# Mutating a minibinder against the UPF0102 protein AsFPU1_2836

The target was the UPF0102 protein AsFPU1_2836 from Cyanophyceae, possibly one domain of it: MTSIGQVGEQFVAQWLLSGGWQILQQRWRSPWGEIDLIAQHYNASMVAFVEVKTRKTCNWDGGGVLAITGQKKAKIRQTAAYFLGKYTQFAELPCRFDVALVHYKPCQNNELELDTLTIKIGKSIQWQGYQLTLLDYIEAAF

The starting design was a minibinder of 94 residues: SDVRADFEAVDLETVTDAEVRLLFMALIGYNISLNQEPLEDDGDAELREFVDSIYFIAMDFLDDLNDAEKSKKEKRKAAKQFIKDIREAFEAHQ

Modelled complex:
């Protein structure tokens, strides 16, 4: 059973792939927390630690970044440091913390076509029983 | 569950868009799961090459789907080539 949060993460992972990112980890855990996605940009040699926020409503106060508490940001940073310490081949690469905002609603009875594999910001597509939209991808959100 | 078996099982002459979409999504999940394993001992070099290979094959397919100048027929052809390329990557990795 794939949760809606996991669905949103896979959706963002595919968008990142199309942007030249390779997904290194999903739901990577440390003693202090968990990071939704860890990705490396193939050409830029950069690592992104991505928080994916998946909501049924479009009401996003402060662009959604304000919904991440200071405590959660600290846990994400601590978990990222643990990852870099464990996988030292990434330790000297530039890194950043990104936020992806995903809206979902119940799927309408439409047939699946190949063009649903192409994800563009603001475009609603059918994905795993839901209609999903990547509302925004905020680079270096914290 | 067994992504290689899923790719081997489809008939390229009859494969549907829905089946291609499911195979692609399964491959992405598989690629992510492979990256969650330590890739730093001697056997991991071959695994890293495999992971990179399927990543680039998937990127090539997405580039074809994103190309506004390609027709629906050309994108269908790209989908069949995607499946063939992944089958070849699995054969080379074994």
């Amino acid at each position: 059973m794939t949760s809606i949060g996991q669905v949103g993460e896979q959706f963002v992972a595919q968008w990142l792939l199309s942007g030249g990112w390779q997904i290194l980890q999903q739901r990577w855990r440390s003693p202090w927390g968990e990071i939704d996605l860890i990705a490396q940009h193939y050409n830029a040699s950069m690592v992104a630690f991505v928080e994916v926020k998946t909501r049924k409503t479009c009401n996003w106060d402060g662009g959604g970044v304000l919904a991440i508490t200071g405590q959660k940001k600290a846990k994400i940073r601590q978990t990222a440091a643990y990852f870099l310490g464990k996988y030292t081949q990434f330790a000297e690469l530039p890194c950043r913390f990104d936020v992806a905002l995903v809206h979902y609603k119940p799927c309408q009875n439409n047939e699946l076509e190949l063009d649903t594999l192409t994800i563009k910001i603001g475009k609603s597509i059918q994905w795993q029983g839901y209609q999903l939209t990547l509302l925004d991808y905020i680079e270096a959100a914290f | 569950s067994d992504v290689r078996a899923d790719f081997e099982a489809v008939d390229l002459e009859t494969v549907t868009d829905a089946e291609v979409r499911l195979l692609f999504m399964a491959l992405i999940g598989y690629n992510i799961s492979l990256n969650q394993e330590p890739l730093e001992d001697d056997g991991d070099a071959e695994l890293r090459e495999f992971v990179d290979s399927i990543y680039f094959i998937a990127m090539d397919f997405l580039d074809d789907l994103n190309d506004a100048e390609k027709s629906k027929k050309e994108k269908r052809k790209a989908a069949k080539q995607f499946i063939k390329d992944i089958r070849e990557a699995f054969e080379a990795h074994q």

The binder met the target with helices 2 and 3. At one end of the site lay a cluster of target leucines, L112, L114 and L117. The middle comprised target L17, the strand from W21 to Q26, and Y42, while target Y87 marked the far end. All structures and binding outcomes described here were estimated by computation, and none was measured.

## D52Y and Y55W

In helix 3, binder D52 hydrogen-bonded to target Q22. Binder Y55 rested against target L17, W21, Q22 and Y42 and hydrogen-bonded to the backbone of G20 and W21. In a word, the prediction for D52Y with Y55W was worse, so the starting design stayed. The variant could not be placed reliably on the target. Larger rings may have crowded this area, but neither mutation was tested alone.

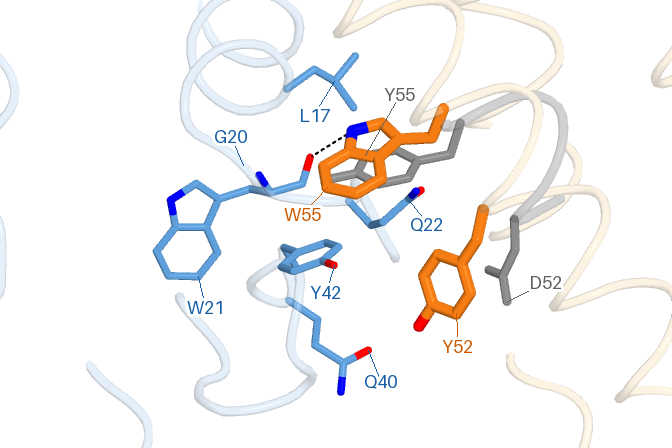
Y55W and D52Y are shown with old side chains in gray and new ones in orange, beside target L17, G20, W21, Q22, Q40 and Y42 in blue. In every panel, a dashed line is a polar contact in that particular model; the text goes by what most predictions agree on, which may be fewer bonds.

## D17L and L62V

Binder D17 touched target E113 and L114, and binder L62 touched target L17 and S18. When D17L and L62V were modeled together, they appeared to impair binding and were dropped. No dependable bound structure emerged, so contacts could not explain the loss.

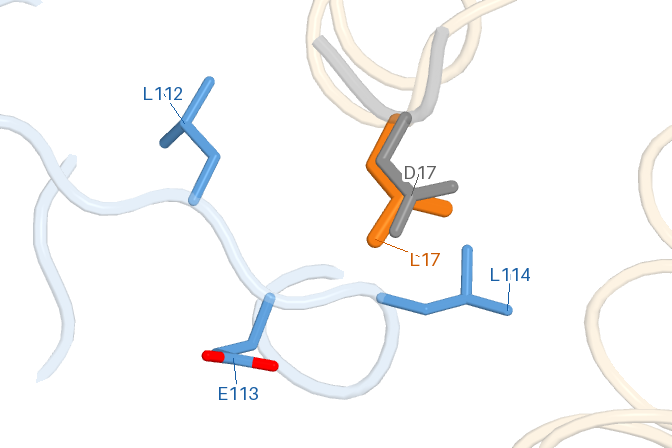
D17L is shown with target L112, E113 and L114.

## R21V

Binder R21, in helix 2, lay against target L112, T116 and L117, with hydrogen bonds to T116 and the Q126 backbone. For R21V, predicted binding was far higher, and this variant became the best design so far.

Valine gave up both hydrogen bonds but still touched target L112, T116 and L117, and it added L114. Binder L22 and F24 gained contacts with target L112 and L17, respectively, while binder F61 left target L117 and binder Y55 lost its bond to target W21. A compact, nonpolar side chain probably suited the leucine cluster better than a long, charged one.

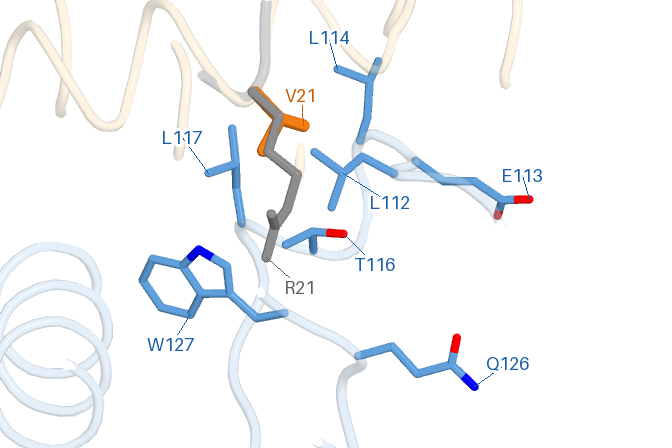
R21V is shown with target L112, L114, T116, L117 and Q126.

## V21E

V21E put an acid where binder V21 had nestled among target L112, L114, T116 and L117. This variant was predicted to bind far less tightly than the best design so far, and valine stayed. Its placement was uncertain, but the result fit the idea that burying either charge among these leucines was costly.

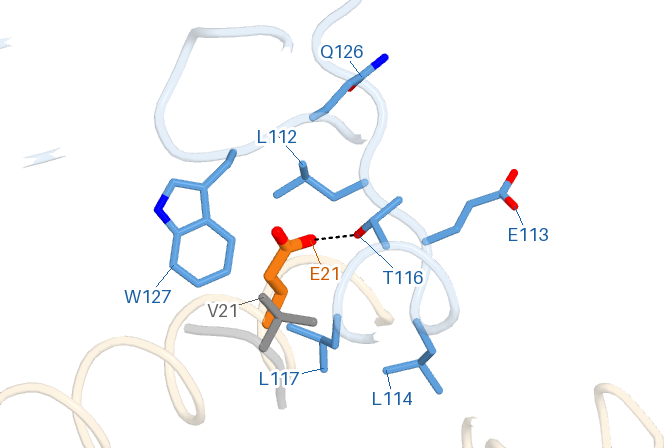
V21E is shown among target L112, E113, L114, T116 and L117.

## D17N

D17N removed the charge from binder D17, which now touched target L114. The computed effect was, in short, neutral, and D17 was retained. Asparagine made the same contact, suggesting that the charge mattered little here.

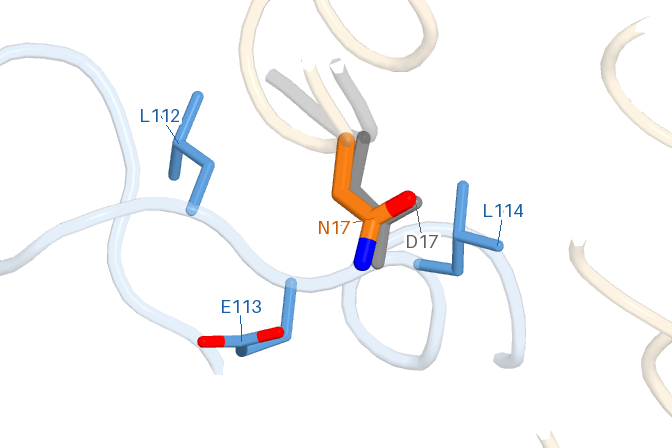
D17N is shown beside target L112, E113 and L114.

## A18G

Binder A18 only grazed target L112. In the model, A18G appeared to leave binding about unchanged, so alanine stayed. Glycine formed a hydrogen bond between its own backbone and that of target L112, a gain perhaps offset by its tendency to loosen helices.

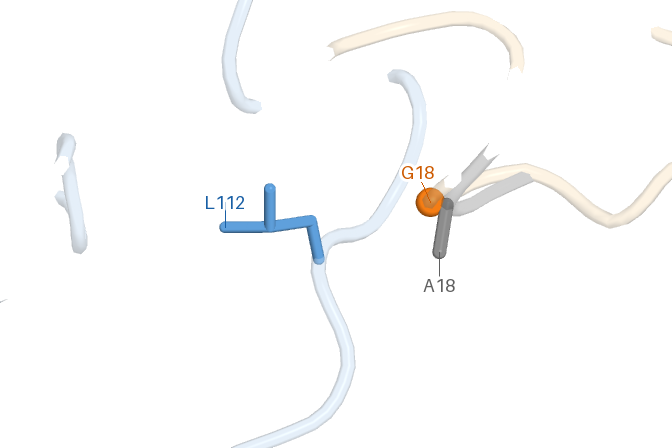
A18G is shown next to target L112.

## Y55H

Y55H shrank the binder ring that touched target L17, W21, Q22 and Y42 and hydrogen-bonded to the G20 backbone. Predicted binding held steady, and the mutation was not adopted. Histidine lost the hydrogen bond and the contact with target W21 but kept the rest, suggesting that the tyrosine hydroxyl was dispensable.

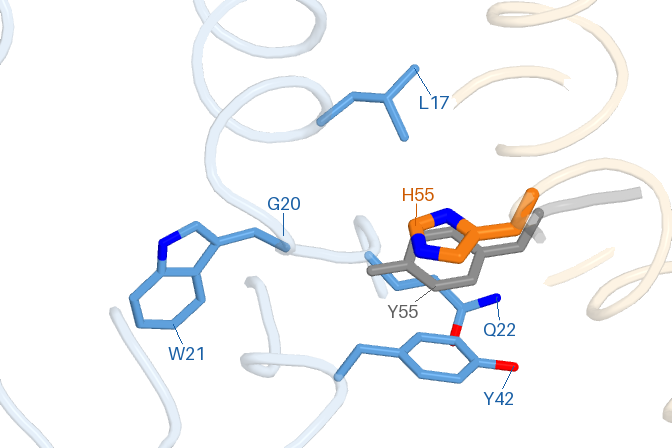
Y55H is shown with target L17, G20, W21, Q22 and Y42.

## V21L and I28M

Binder V21 sat in the leucine cluster, and binder I28 leaned on target L17. The variant with V21L and I28M was expected to bind much less tightly than the best design so far and was discarded.

Binder M28 still reached target L17, but binder L21 missed target L114 and T116. Binder L22 also left target L112, and binder Y55 lost its bond to target G20. Position 21 may have needed the shape of valine as well as its nonpolar character, although I28M could have contributed.

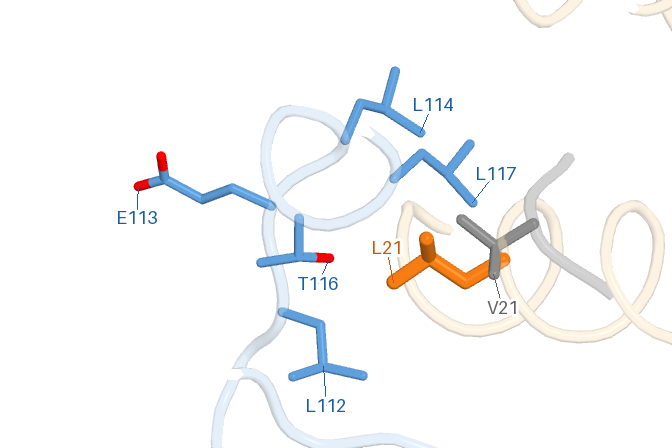
V21L is shown with target L112, E113, L114, T116 and L117.

## F24Q and G29Q

Binder F24 touched target Q14, L17 and L117, whereas binder G29 had no consistent partner. One word summed up the prediction for F24Q with G29Q: better. Both were carried forward.

Binder Q24 hydrogen-bonded to target Q14 and stayed against L117, and binder Q29 met target Q10 and hydrogen-bonded to it. Farther along, binder L39 gained target F83. Glutamine both donates and accepts hydrogen bonds, so it plausibly complemented the target's own glutamines, though the share of each mutation was unknown.

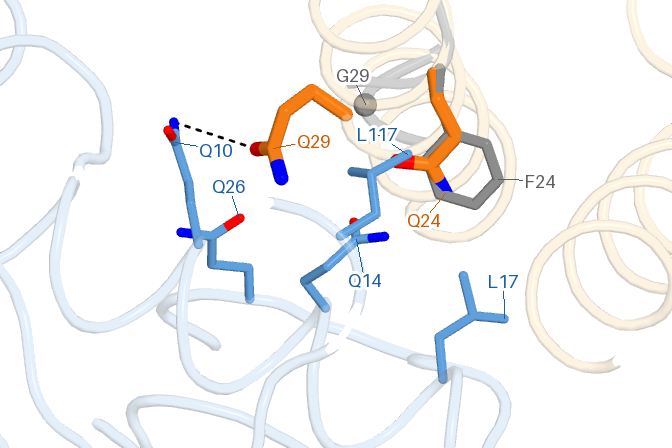
F24Q and G29Q are shown with target Q10, Q14, L17, Q26 and L117.

## M25V and A58F

Binder M25 rested on target W127, and binder A58 just brushed target L17. Modeled together, M25V and A58F appeared to impair binding severely, and neither was kept.

Both new residues touched those same partners, and binder I28 and R76 gained target Q14 and L114, respectively. However, binder V21 lost target T116, binder L22 lost target L112, and binder Q24 lost its bond to target Q14. The bulky ring, the shortened residue 25, or both may have shifted helix 2.

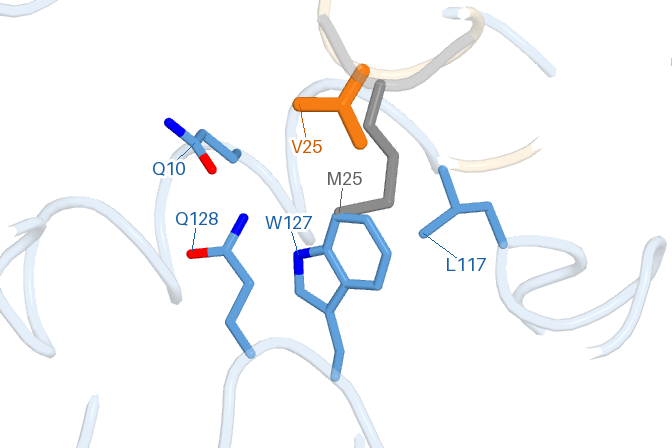
M25V is shown with target Q10, L117, W127 and Q128.

## N35Y

Binder N35 hydrogen-bonded to the backbone of target I23 and touched target L24. For N35Y, computed binding was roughly level, so N35 remained. Tyrosine kept target L24 and bonded to Q22, and its backbone bonded to target Q25. This was probably an even exchange of polar interactions along the strand.

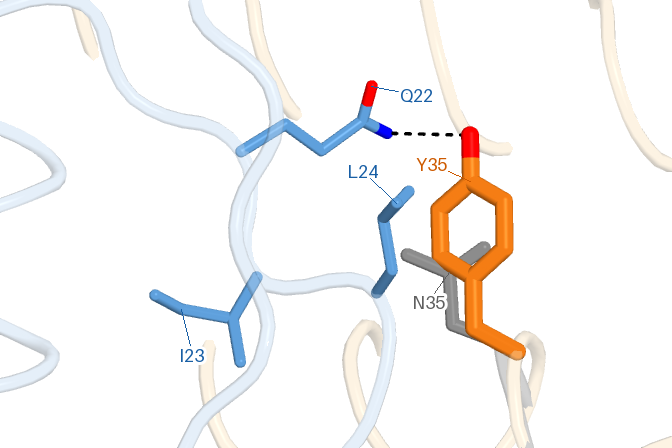
N35Y is shown beside target Q22, I23 and L24.

## Y55F and A58M

Y55F removed the hydroxyl from binder Y55, then hydrogen-bonded to the backbone of target G20 and W21. A58M lengthened a side chain that scarcely reached target L17. This variant was predicted to bind more tightly than the best design so far and replaced it.

Binder F55 lay against target L17, G20, W21, Q22 and Y42, and binder M58 made firm contact with target L17. Binder I28 gained target Q14, while target L117 gained binder F61 and lost binder L62. Fuller nonpolar coverage around target L17 may have outweighed the lost bonds, but neither mutation could be credited separately.

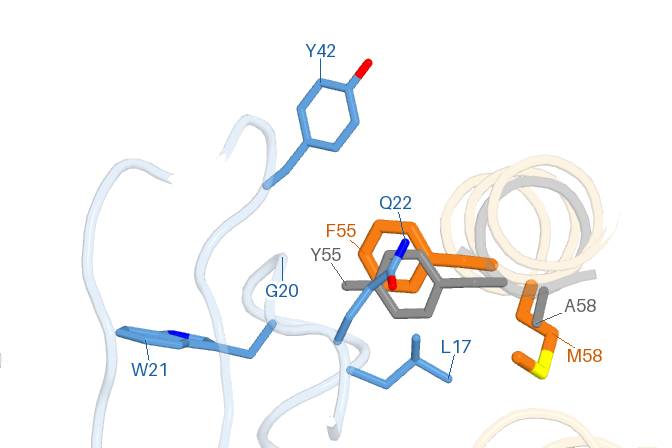
Y55F and A58M are shown with target L17, G20, W21, Q22 and Y42.

## F56H

Binder F56 leaned against target Y42. The prediction for F56H was, in a word, neutral, and phenylalanine stayed. Histidine preserved the contact, suggesting that either flat ring could serve.

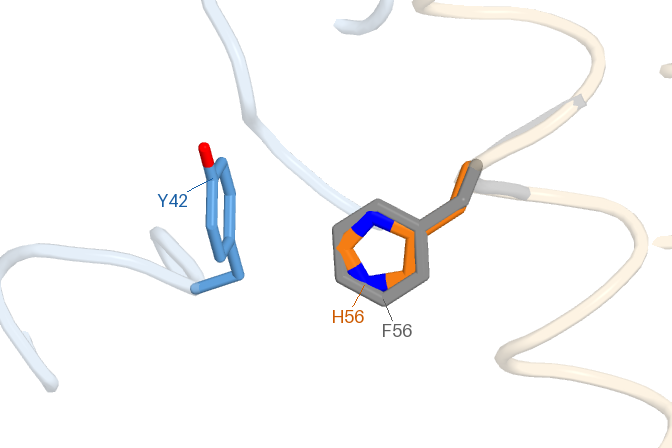
F56H is shown next to target Y42.

## P38L

Binder P38, in helix 2, made no lasting contact with the target. When modeled, P38L appeared to enhance binding, and it was carried forward.

Leucine made no lasting contact either. Binder I32 gained target Q26, while binder N35 lost its bond to target I23 and binder L62 left target L17. These shifts did not readily explain the gain. Proline lacks the backbone hydrogen that helices use for bonding, so replacing it may have steadied helix 2.

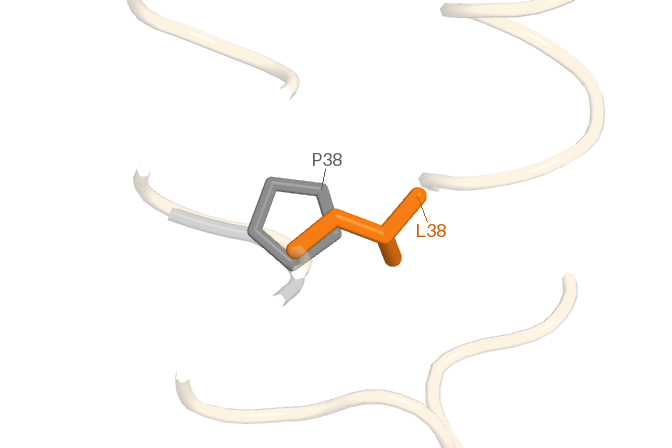
P38L is shown with no target residue near enough to be drawn.

## A18R and M58V

Binder A18 lightly touched target L112, and binder M58 lay on target L17. For A18R with M58V, predicted binding was steady, and the pair was set aside.

Binder R18 contacted target L112 and hydrogen-bonded to the N110 backbone, while binder V58 still reached target L17. Binder L62 and A79 gained target L117 and L114, respectively. The mutations may each have mattered little, or their effects may have canceled.

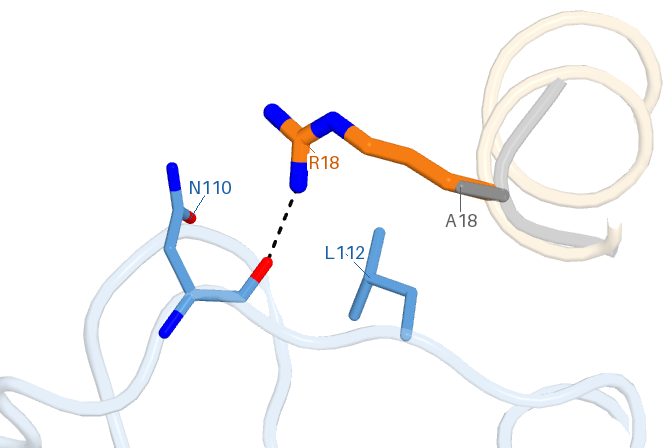
A18R is shown with target N110 and L112.

## L62I

Binder L62 now touched target S18. The L62I variant was expected to bind about as tightly as the best design so far and was not adopted. Isoleucine touched target L117 instead, apparently a trade of similar value.

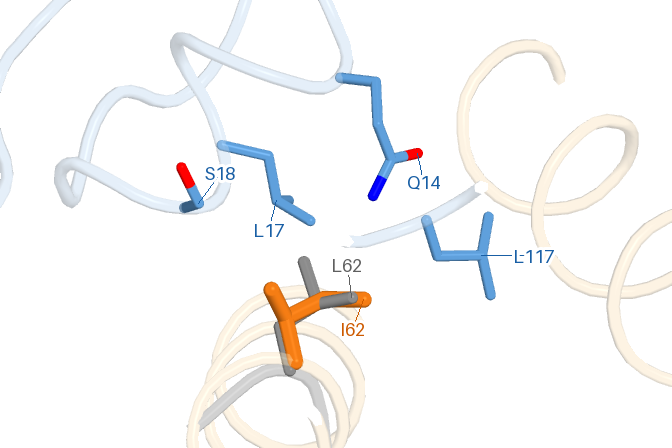
L62I is shown with target Q14, L17, S18 and L117.

## I28H and L65Q

Binder I28 touched target A13, Q14 and L17, and binder L65 touched target L114 and L117. The computed verdict on I28H with L65Q was neutral, so neither was kept.

Histidine retained target A13 and L17, while glutamine left the leucines and bonded through its backbone to target T118. Among other shifts, binder N66 lost target T118 and binder L62 gained target L17 and L117. That added nonpolar contact may have compensated for the losses.

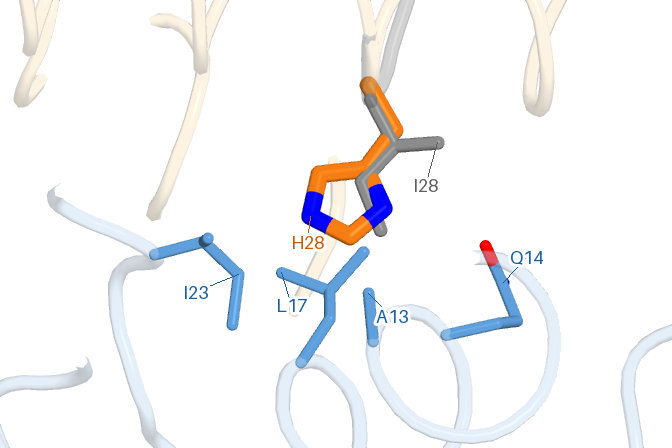
I28H is shown with target A13, Q14, L17 and I23.

## L39E and L65I

Binder L39 sat among target L24, Q25, F83, Y87 and F90, and binder L65 spanned target L114 and L117. As modeled, L39E with L65I left binding essentially unaffected, and both leucines stayed.

Glutamate lost target F83 but hydrogen-bonded to target Q25 and, through its own backbone, to Q89. Isoleucine kept only target L114, while binder L62 picked up target L117. New polar bonds and nearby adjustments probably balanced the lost contacts.

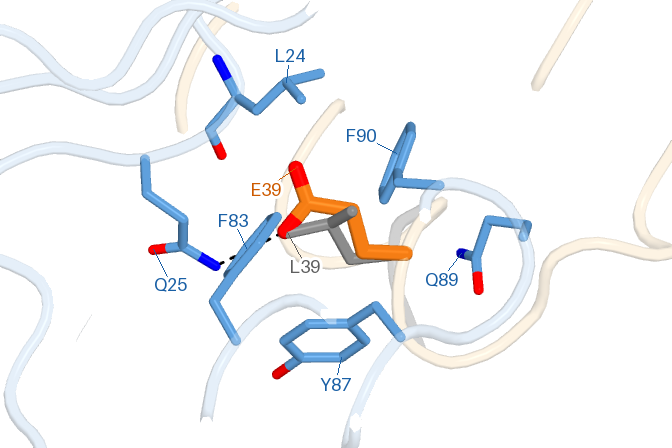
L39E is shown with target L24, Q25, F83, Y87, Q89 and F90.

## The final design

The best design overall carried R21V, F24Q, G29Q, P38L, Y55F and A58M: SDVRADFEAVDLETVTDAEVVLLQMALIQYNISLNQELLEDDGDAELREFVDSIFFIMMDFLDDLNDAEKSKKEKRKAAKQFIKDIREAFEAHQ

It was predicted to bind far better than the starting design, and its interface was modeled with confidence.

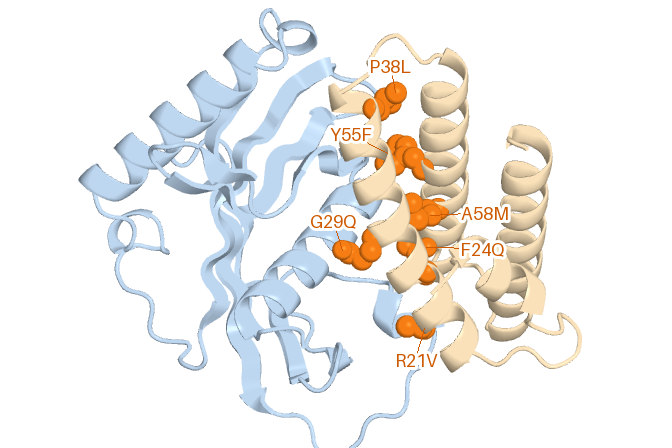
The whole final complex is shown with the target in pale blue, the binder in pale orange, and side chains that differ from the start as orange spheres.

## What the predictions favored

At the target's leucine cluster, the predictions favored a compact, nonpolar residue at binder position 21, flanked by binder V20, L22, F61 and L65. Valine there gave the largest predicted gain, while arginine and glutamate both fared much worse.

In the middle, they favored nonpolar cover for target L17 from binder I28, F55 and M58, with the ring at 55 also spanning target W21, Q22 and Y42. The glutamine pair at binder positions 24 and 29 was favored too, although only the bond from Q24 to target Q14 persisted in the final model. Toward the far end, leucine was preferred to proline at binder position 38, beside the contacts of binder L39 and E40 with target Y87.

The predictions argued against charge at binder position 21 and against four pairs whose members were never separated: V21L with I28M, M25V with A58F, D52Y with Y55W, and D17L with L62V. Extra hydrogen bonds at binder positions 18 and 39 came with no clear gain. Overall, they favored matching the size and polarity of each side chain to the target surface facing it.